A Minibinder Against a Bacterial Toprim Domain-Containing Protein

The target is a toprim domain-containing protein from Bacteria, and the binder is a minibinder of 64 residues.

Target sequence: MEKNYPFTGTGNLKNFVKGLSKINILNKILVILDNDTAGKSVYNDIKKIDLPNNLKIITLPNYKDFDNFKCKGPQGNSIENINGKAVSIECFLDHSSIDDEIYVRWTGFNNKLIQYQGNIEPKNLLIKSFHQYYKQEYDFTKLKYLIDYILESWISN

Starting binder sequence: MSSSSSSGPDRILVLVDKDGNPSVAELDEDGVDREHLLEVLYEFISGKEKTAPPERVPRLFRRR

The two are predicted to dock like this:
Amino acid sequence: MEKNYPFTGTGNLKNFVKGLSKINILNKILVILDNDTAGKSVYNDIKKIDLPNNLKIITLPNYKDFDNFKCKGPQGNSIENINGKAVSIECFLDHSSIDDEIYVRWTGFNNKLIQYQGNIEPKNLLIKSFHQYYKQEYDFTKLKYLIDYILESWISN
Amino acid sequence: MSSSSSSGPDRILVLVDKDGNPSVAELDEDGVDREHLLEVLYEFISGKEKTAPPERVPRLFRRR
Repeated sequence: MEKNYPFTGTGNLKNFVKGLSKINILNKILVILDNDTAGKSVYNDIKKIDLPNNLKIITLPNYKDFDNFKCKGPQGNSIENINGKAVSIECFLDHSSIDDEIYVRWTGFNNKLIQYQGNIEPKNLLIKSFHQYYKQEYDFTKLKYLIDYILESWISN
Repeated sequence: MSSSSSSGPDRILVLVDKDGNPSVAELDEDGVDREHLLEVLYEFISGKEKTAPPERVPRLFRRR
């Protein structure tokens, strides 16, 4: 059964955070944004809000394997650092679990942050492989790193 | 404050989906651990479990 939180509709994270800030709930709240251009934009907007002490906002962590990642864009293929531009939770799935080429596609340019937004592909196959992790060996190294990062962020207040 | 003072407050994890919408998970403070977080991430990444999962979701630490 889902809880009825304010402003859970499409594109409403900023309003959701504002709503939580105005209701006096005692829960410890951790908001995790993608480590990409869209996430940075949202983070910058939200940090302007006077946030309560029980609400913390973070992004997904940088990860060393993402420093030199295969990318495809209008100027062709490249190897680039995707941290801060294209890191989503799917990036932390086991890339060796599928045969398909894995890369980031640059999708749009953000004029305020002066950088492209990227998305890892193919997300559907990465997710499908993760859903079936029990059928074969699955490398949880990156997911474990992400989980530990979340735990540390949560414990530190 | 409607709840009893004998249990600590639940923790709230908010993940942002592909469309920018918040996805909310409430976690019992005593139950927050690596296996619980993996289960939360599994549900978030997999979306709805429309095809029946074969068993329990988290098997991250089975080989331990």

Every structure and every outcome described here is computed by a structure prediction model, and none has been checked by experiment.

The first mutant carries two substitutions in the starting design, which serves as the first reference: Asp10→Asn and Pro22→Tyr. Variant and reference are predicted to bind about equally well, so the starting design stays the reference. Binder residue 10 sits in a loop just before the first strand, and its backbone hydrogen bond to target Asn27 survives the change of side chain. Pro22, on the second strand, lies against target Phe16, whereas Tyr22 settles into no lasting contact with the target. The larger aromatic ring probably adds little here because it finds no stable partner.

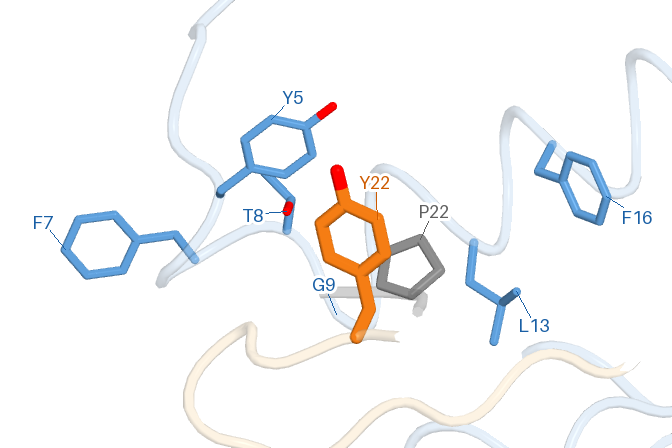
Close-up of Pro22→Tyr, with the old side chain in gray, the new one in orange and target residues including Phe7, Leu13 and Phe16 in blue. Each close-up shows one of several predicted models, with close polar atoms joined by dashes; the discussion ignores those that don't recur across predictions.

The next mutant has a single substitution in the binder's long first helix, Ile45→Leu. Relative to the reference, it is predicted to strengthen the association with the target, and Leu45 is carried forward. Ile45 touches target Ile89, Ile127 and Phe130. Leu45 keeps all of these and also reaches target Glu90 and Leu93. The two side chains are equally greasy and equal in size but differ in shape, so the likely benefit is a better fit against this largely hydrophobic patch.

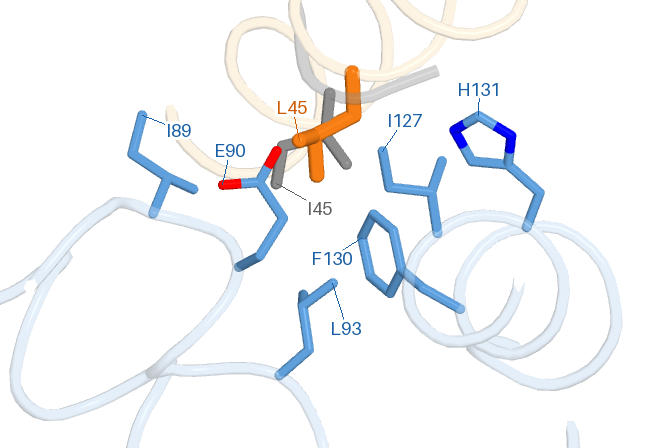
Close-up of Ile45→Leu beside target residues Ile89, Glu90, Leu93, Ile127 and Phe130.

Arg64→Gln alters the last residue of the binder. Against the reference, the substitution is predicted to leave the binder essentially unchanged, and Arg64 stays. Neither the charged arginine nor the neutral glutamine makes a lasting contact with the target. A side chain that meets nothing has little to gain or lose, which is probably all there is to explain.

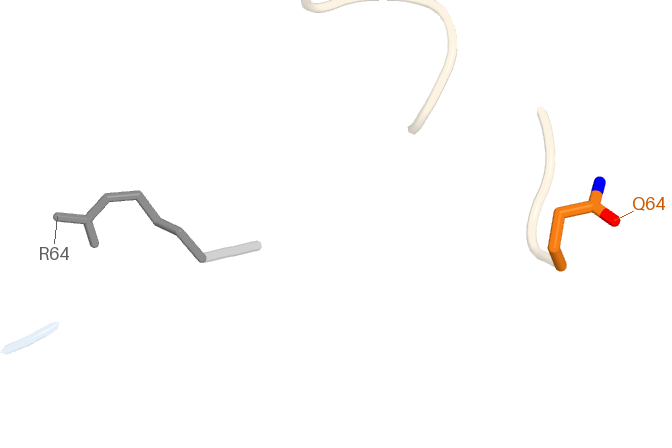
Close-up of Arg64→Gln, with the old binder laid onto the new pose and no target residue close enough to be drawn.

The following mutant combines Val14→Tyr, in the first strand, with Lys48→Tyr, in the first helix. Its predicted binding to the target is greatly diminished, and the reference stands. Val14 lies against target Phe16 and Val31, while its backbone pairs with target Leu30 and Ile32. Tyr14 keeps those contacts and adds target Ile29, yet the whole pose shifts. At position 48, the lysine's salt bridge with target Glu90 disappears and the tyrosine finds no steady contact in its place. Crowding by the bulky ring at 14 and loss of the charge pair at 48 could each contribute; this mutant cannot separate them.

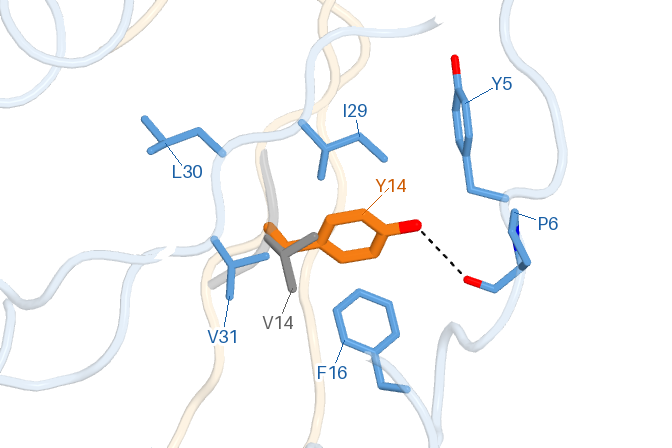
Close-up of Val14→Tyr beside target residues Phe16, Ile29, Leu30 and Val31.

Two more strand positions change together in the next mutant, Ile12→Glu and Val16→Asn. The variant is predicted to bind more weakly than the reference, and neither substitution is kept. Ile12 rests against target Tyr5, Asn27 and Ile29. Glu12 retains the backbone pairing with target Lys28 and Leu30 and gains a hydrogen bond to Asn27, but gives up Tyr5 and Ile29. Val16 touches target Leu13, as does Asn16. Both substitutions place polar groups where greasy ones had been, a plausible reason for the loss, though the share due to each is unknown.

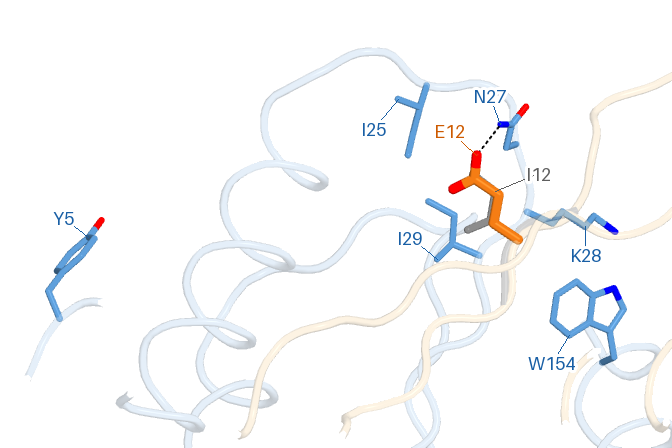
Close-up of Ile12→Glu beside target residues Tyr5, Asn27, Lys28 and Ile29.

Val24→Met, on the second strand, is paired with Leu37→Tyr, on the first helix. Relative to the reference, the pair is not predicted to alter the association with the target appreciably, and the reference is retained. Met24 keeps the contact with target Phe16 but loses the one with Tyr5. Tyr37 still lies against target Ile147, Ile150 and Leu151, as Leu37 does, and it forms a new hydrogen bond to Trp154. The tyrosine, being both aromatic and polar, seems able to satisfy this surface without improving on leucine, at least in this company.

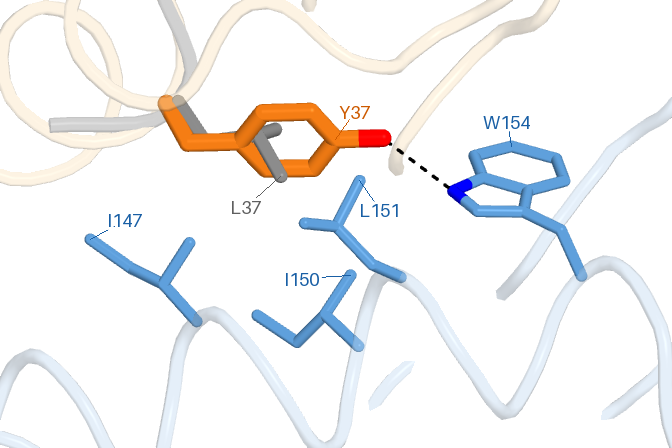
Close-up of Leu37→Tyr beside target residues Ile147, Ile150, Leu151 and Trp154.

In the middle of the first strand, Leu15→Val shortens a hydrophobic side chain. Against the reference, this substitution is predicted to leave a poorer binder, and Leu15 remains. The leucine lies firmly against target Ile32 and Ile89, while the valine only grazes both. A new backbone hydrogen bond between the neighboring Val16 and target Ile32 does not make up the difference. The simplest inference is that valine is too small to fill the space beside these two isoleucines.

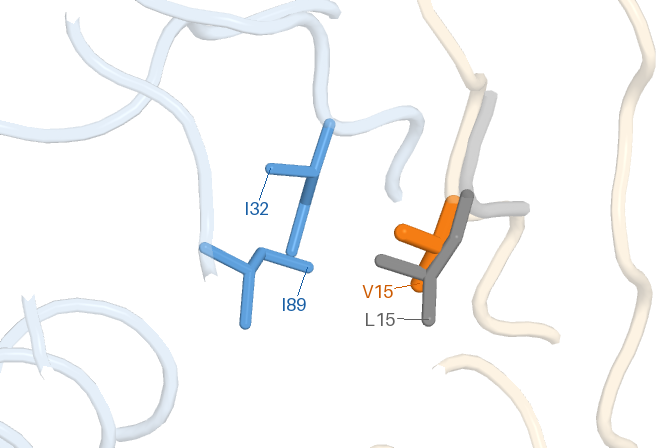
Close-up of Leu15→Val beside target residues Ile32 and Ile89.

Glu26→Gln, on the second strand, comes together with Leu45→Val, on the helix. The mutant's predicted binding is preserved at about the reference level, and the reference does not change. Glu26 touches target Lys3 and Tyr5 and hydrogen-bonds to Tyr5; Gln26 makes only slight contact with target Asn27. Val45 holds on to target Ile89, Ile127 and Phe130 but no longer reaches Glu90 or Leu93. From these losses alone a poorer predicted result might be expected, and the contacts do not explain why none appears.

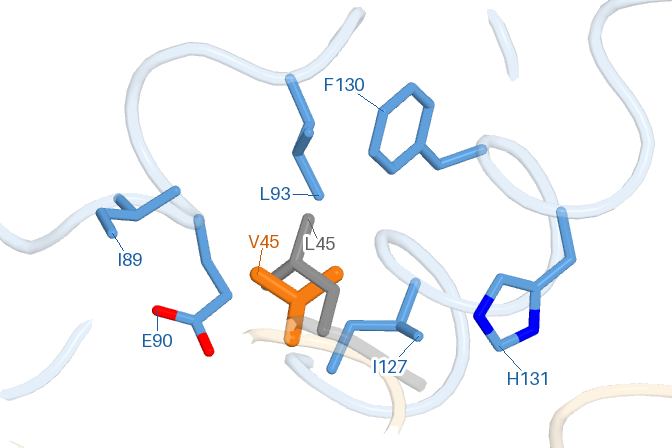
Close-up of Leu45→Val beside target residues Ile89, Glu90, Leu93, Ile127 and Phe130.

Asp33→Glu lengthens an acidic side chain in the loop leading into the first helix. Variant and reference are predicted to bind about the same, and Asp33 stays. The aspartate makes no more than a glancing contact with target Leu151, and the glutamate makes no steady contact at all. Charge is conserved and little contact is at stake, so a neutral result is unsurprising.

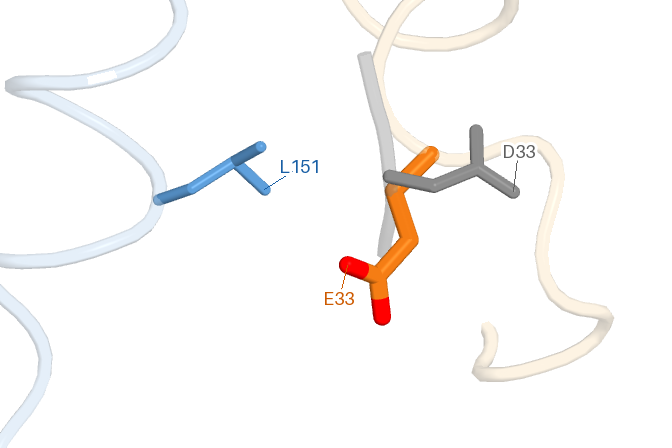
Close-up of Asp33→Glu beside target residue Leu151.

The next mutant joins Pro22→Phe, on the second strand, to Leu37→Val, on the helix. Relative to the reference, the pair is predicted to strengthen the association with the target, and both substitutions are carried forward. Pro22 touches target Phe16; Phe22 touches both Phe16 and Phe7, a natural match of aromatic with aromatic. Val37 keeps all of leucine's contacts with target Ile147, Ile150 and Leu151 despite being smaller. The pose also shifts, bringing binder Leu13 against target Ile150 and the backbone of Val16 into a hydrogen bond with target Ile32. The added aromatic contact may well help, but the pair was not tested apart, so neither substitution can claim the gain.

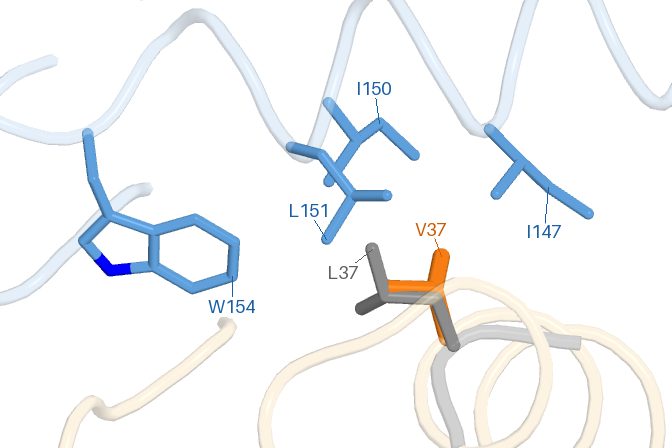
Close-up of Leu37→Val beside target residues Ile147, Ile150, Leu151 and Trp154.

Leu15→Ile returns to the middle of the first strand, now in the updated reference. Against that reference, it is predicted to leave a poorer binder, and Leu15 is retained. The leucine lies against target Ile32, whereas the isoleucine turns up against target Ile89 instead, and the pose shifts. Isoleucine is as large and as greasy as leucine, so the likely difficulty is its shape, branched close to the backbone like that of valine.

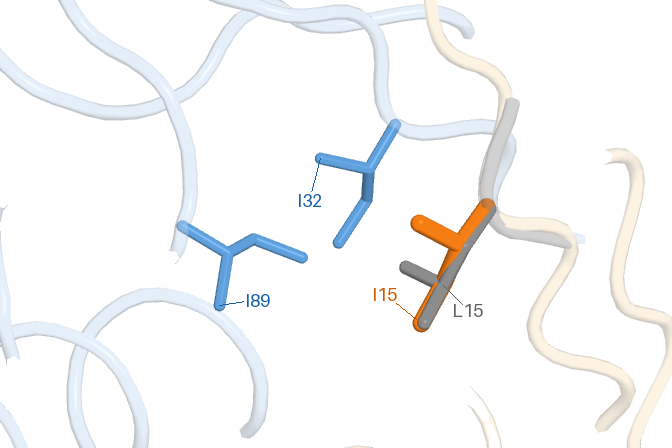
Close-up of Leu15→Ile beside target residues Ile32 and Ile89.

Leu60→Ala trims a side chain in the binder's C-terminal loop. Predicted binding to the target is preserved, neither better nor worse to any meaningful degree, and Leu60 stays. In the reference, the leucine has no steady contact with the target, and the alanine has none either. Removing a greasy side chain probably costs little where it covers nothing on the partner.

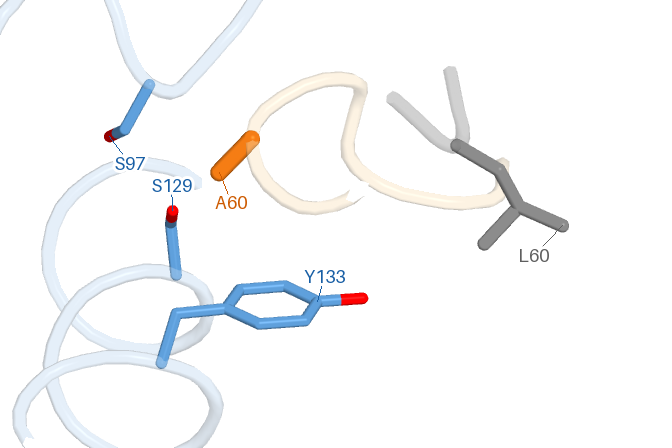
Close-up of Leu60→Ala, with the old binder laid onto the new pose, near target residues Ser97, Ser129 and Tyr133.

Val14→Leu, a single substitution on the first strand, enlarges a hydrophobic side chain by a modest amount. The variant is predicted to bind far more weakly than the reference, and Val14 stays. Leu14 keeps the contacts with target Phe16 and Val31, keeps the backbone pairing with Leu30 and Ile32, and adds Ile29. The pose shifts, however, and binder Ile12 loses its own contact with Ile29 while Lys18 loses target Ala38. The added bulk is probably more than this position can absorb without disturbing its neighbors, so that one new contact is bought at the expense of others.

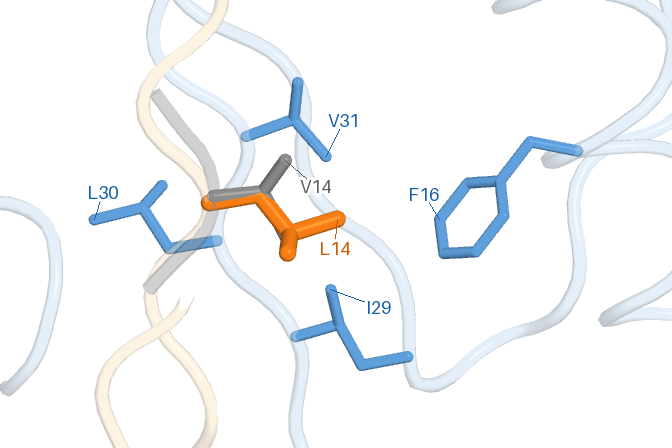
Close-up of Val14→Leu beside target residues Phe16, Ile29, Leu30 and Val31.

Val16→Phe, on the first strand, is combined with Leu41→Gly, on the first helix. Relative to the reference, the pair is predicted to weaken the association drastically, and neither is kept. Val16 touches target Leu33 and its backbone bonds to Ile32; Leu41 lies against target Ile147. For the mutant, the model settles on no trustworthy arrangement, so its new contacts cannot be read. A large ring on the strand and a missing side chain on the helix, where glycine also tends to loosen helical structure, are both plausible causes.

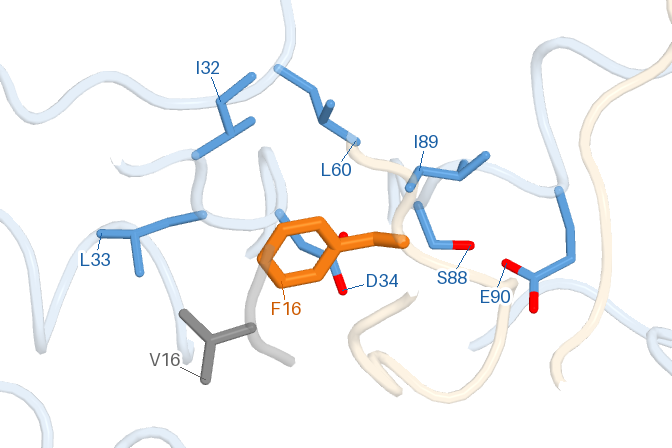
Close-up of Val16→Phe, with the variant laid onto the earlier design's pose, near target residues Ile32, Leu33, Ile89 and Glu90.

Ser46→Asp introduces a negative charge on the first helix. Against the reference, it is predicted to leave the binder much as it was, and Ser46 remains. The serine hydrogen-bonds to target His131; the aspartate stays in contact with the same histidine but without that hydrogen bond. One polar side chain replaces another beside a polar partner, which may be why the exchange is tolerated.

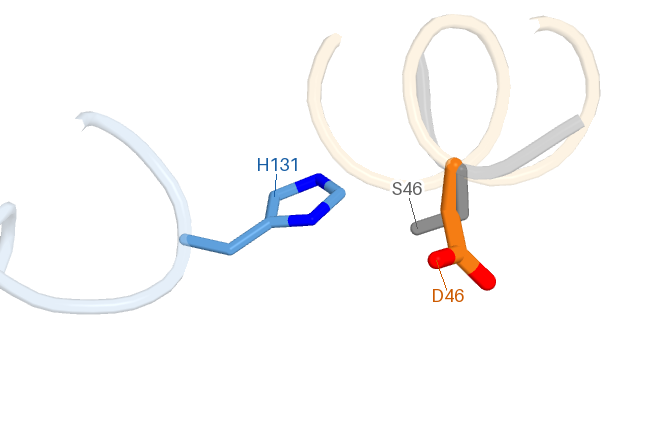
Close-up of Ser46→Asp beside target residue His131.

Leu38→Phe, on the helix, is joined by Pro58→Glu, in the C-terminal loop. The mutant's predicted binding to the target is diminished, and the reference stands. Leu38 lies against target Phe130, Tyr134, Phe140 and Ile147; Phe38 keeps most of these but exchanges Phe140 for Leu143. Pro58 touches target Leu125, a contact that Glu58 loses. The pose shifts as well, and binder Val14 comes away from target Phe16. A charged residue is a poor substitute beside a leucine, but the bulkier ring at 38 may be equally to blame.

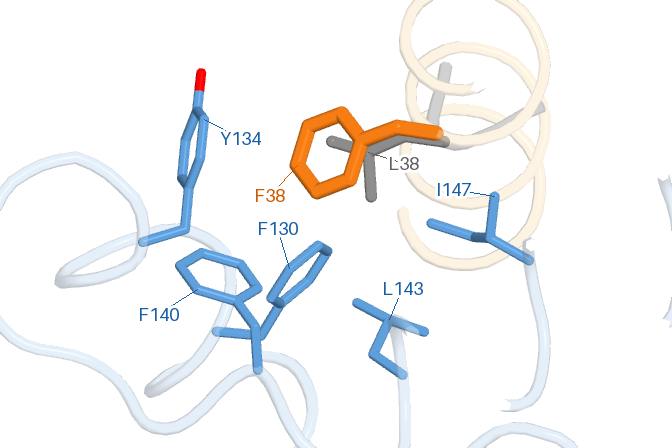
Close-up of Leu38→Phe beside target residues Phe130, Tyr134, Phe140, Leu143 and Ile147.

Leu15→Asp places a charge in the middle of the first strand, and Arg59→Val accompanies it in the C-terminal loop. This variant is predicted to bind far more weakly than the reference, and both substitutions are dropped. Asp15 loses the contact with target Ile32 and comes near target Asp34, which carries the same negative charge. The pose shifts, and binder Leu13 loses target Ile150 and Trp154. Residue 59 has no steady contact before or after, so the charge at 15 is the likelier culprit, though the pair leaves this unproven.

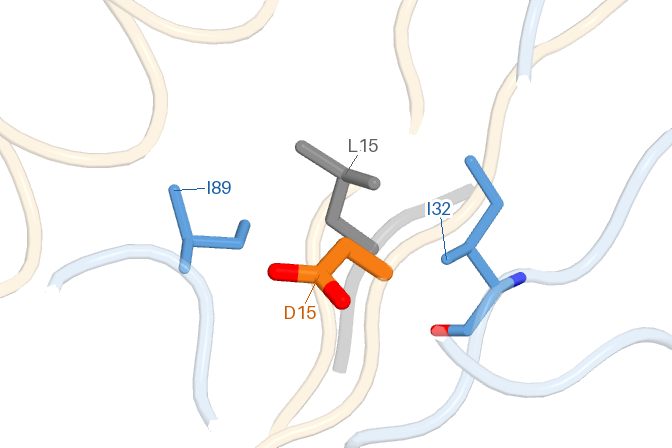
Close-up of Leu15→Asp beside target residues Ile32 and Ile89.

Arg34→Ser removes a long, positively charged side chain near the start of the first helix. Relative to the reference, it is not predicted to alter the association with the target noticeably, and Arg34 stays. The arginine forms a salt bridge with target Asp148 and touches Ile147, but it also lies near the like-charged Lys144. The serine merely brushes Ile147, Asp148 and Leu151. Losing the attraction and the repulsion together may roughly balance out.

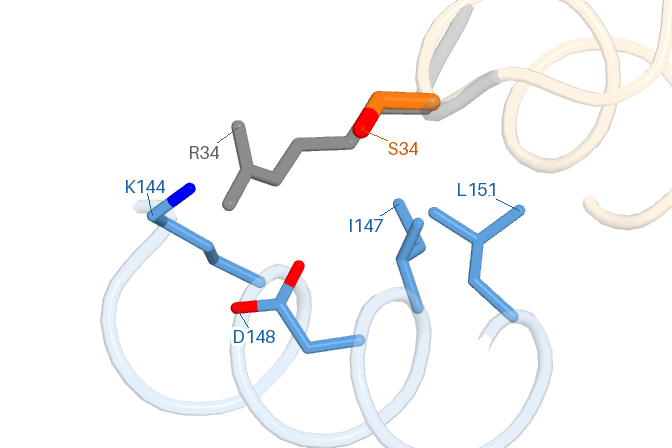
Close-up of Arg34→Ser beside target residues Lys144, Ile147, Asp148 and Leu151.

The best design overall is therefore the reference that carries Pro22→Phe, Leu37→Val and Ile45→Leu, and it is predicted to bind better than the starting design.

Final binder sequence: MSSSSSSGPDRILVLVDKDGNFSVAELDEDGVDREHVLEVLYEFLSGKEKTAPPERVPRLFRRR

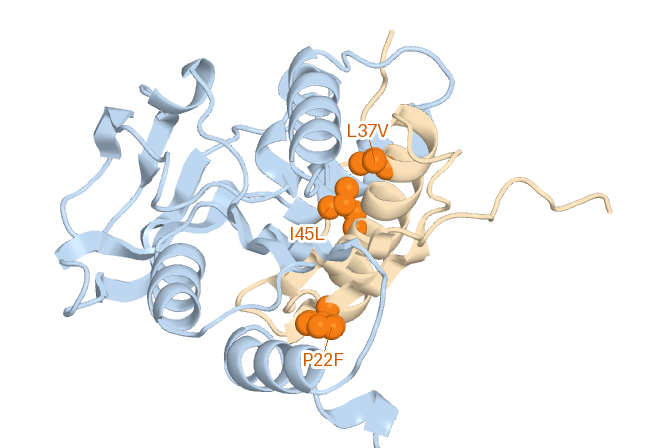
The whole final complex, with the target in pale blue, the binder in pale orange and the side chains that differ from the start shown as orange spheres.

The predictions favor a binder that lays its first strand along the target's strand at residues 28 to 32 and sets its first helix against the target's helical surface. On the strand, the side chains want to be hydrophobic and closely sized. Position 15 calls for leucine: valine and isoleucine each do worse alone, and aspartate does much worse in a pair. Position 14 calls for valine, since leucine alone is costly and tyrosine fares badly in combination. Positions 12 and 16 appear to suit isoleucine and valine, although their alternatives were tried only alongside other changes.

On the helix, position 45 favors a greasy side chain facing target Ile89, Ile127 and Phe130. Leucine improves on isoleucine there, while valine, tried with another change, holds level. Position 37 accepts leucine, valine or tyrosine against target Ile147, Ile150 and Leu151. Leucine at 38 and 41 looks worth keeping, with less certainty because the evidence comes from pairs. On the second strand, phenylalanine at 22 is a promising partner for target Phe7 and Phe16, whereas tyrosine there, in a different pair, brings no gain.

What the predictions advise against is extra bulk at position 14, any shortening or reshaping at 15, and, more tentatively, acidic groups at 12 and 15. Several other positions are more forgiving: changes at 33, 34 and 46 leave predicted binding about the same, as do changes at 60 and 64, where the side chains touch nothing steadily. A contact gained is also no guarantee of improvement, as leucine at 14 shows; what seems to matter is whether the rest of the interface stays in place around it.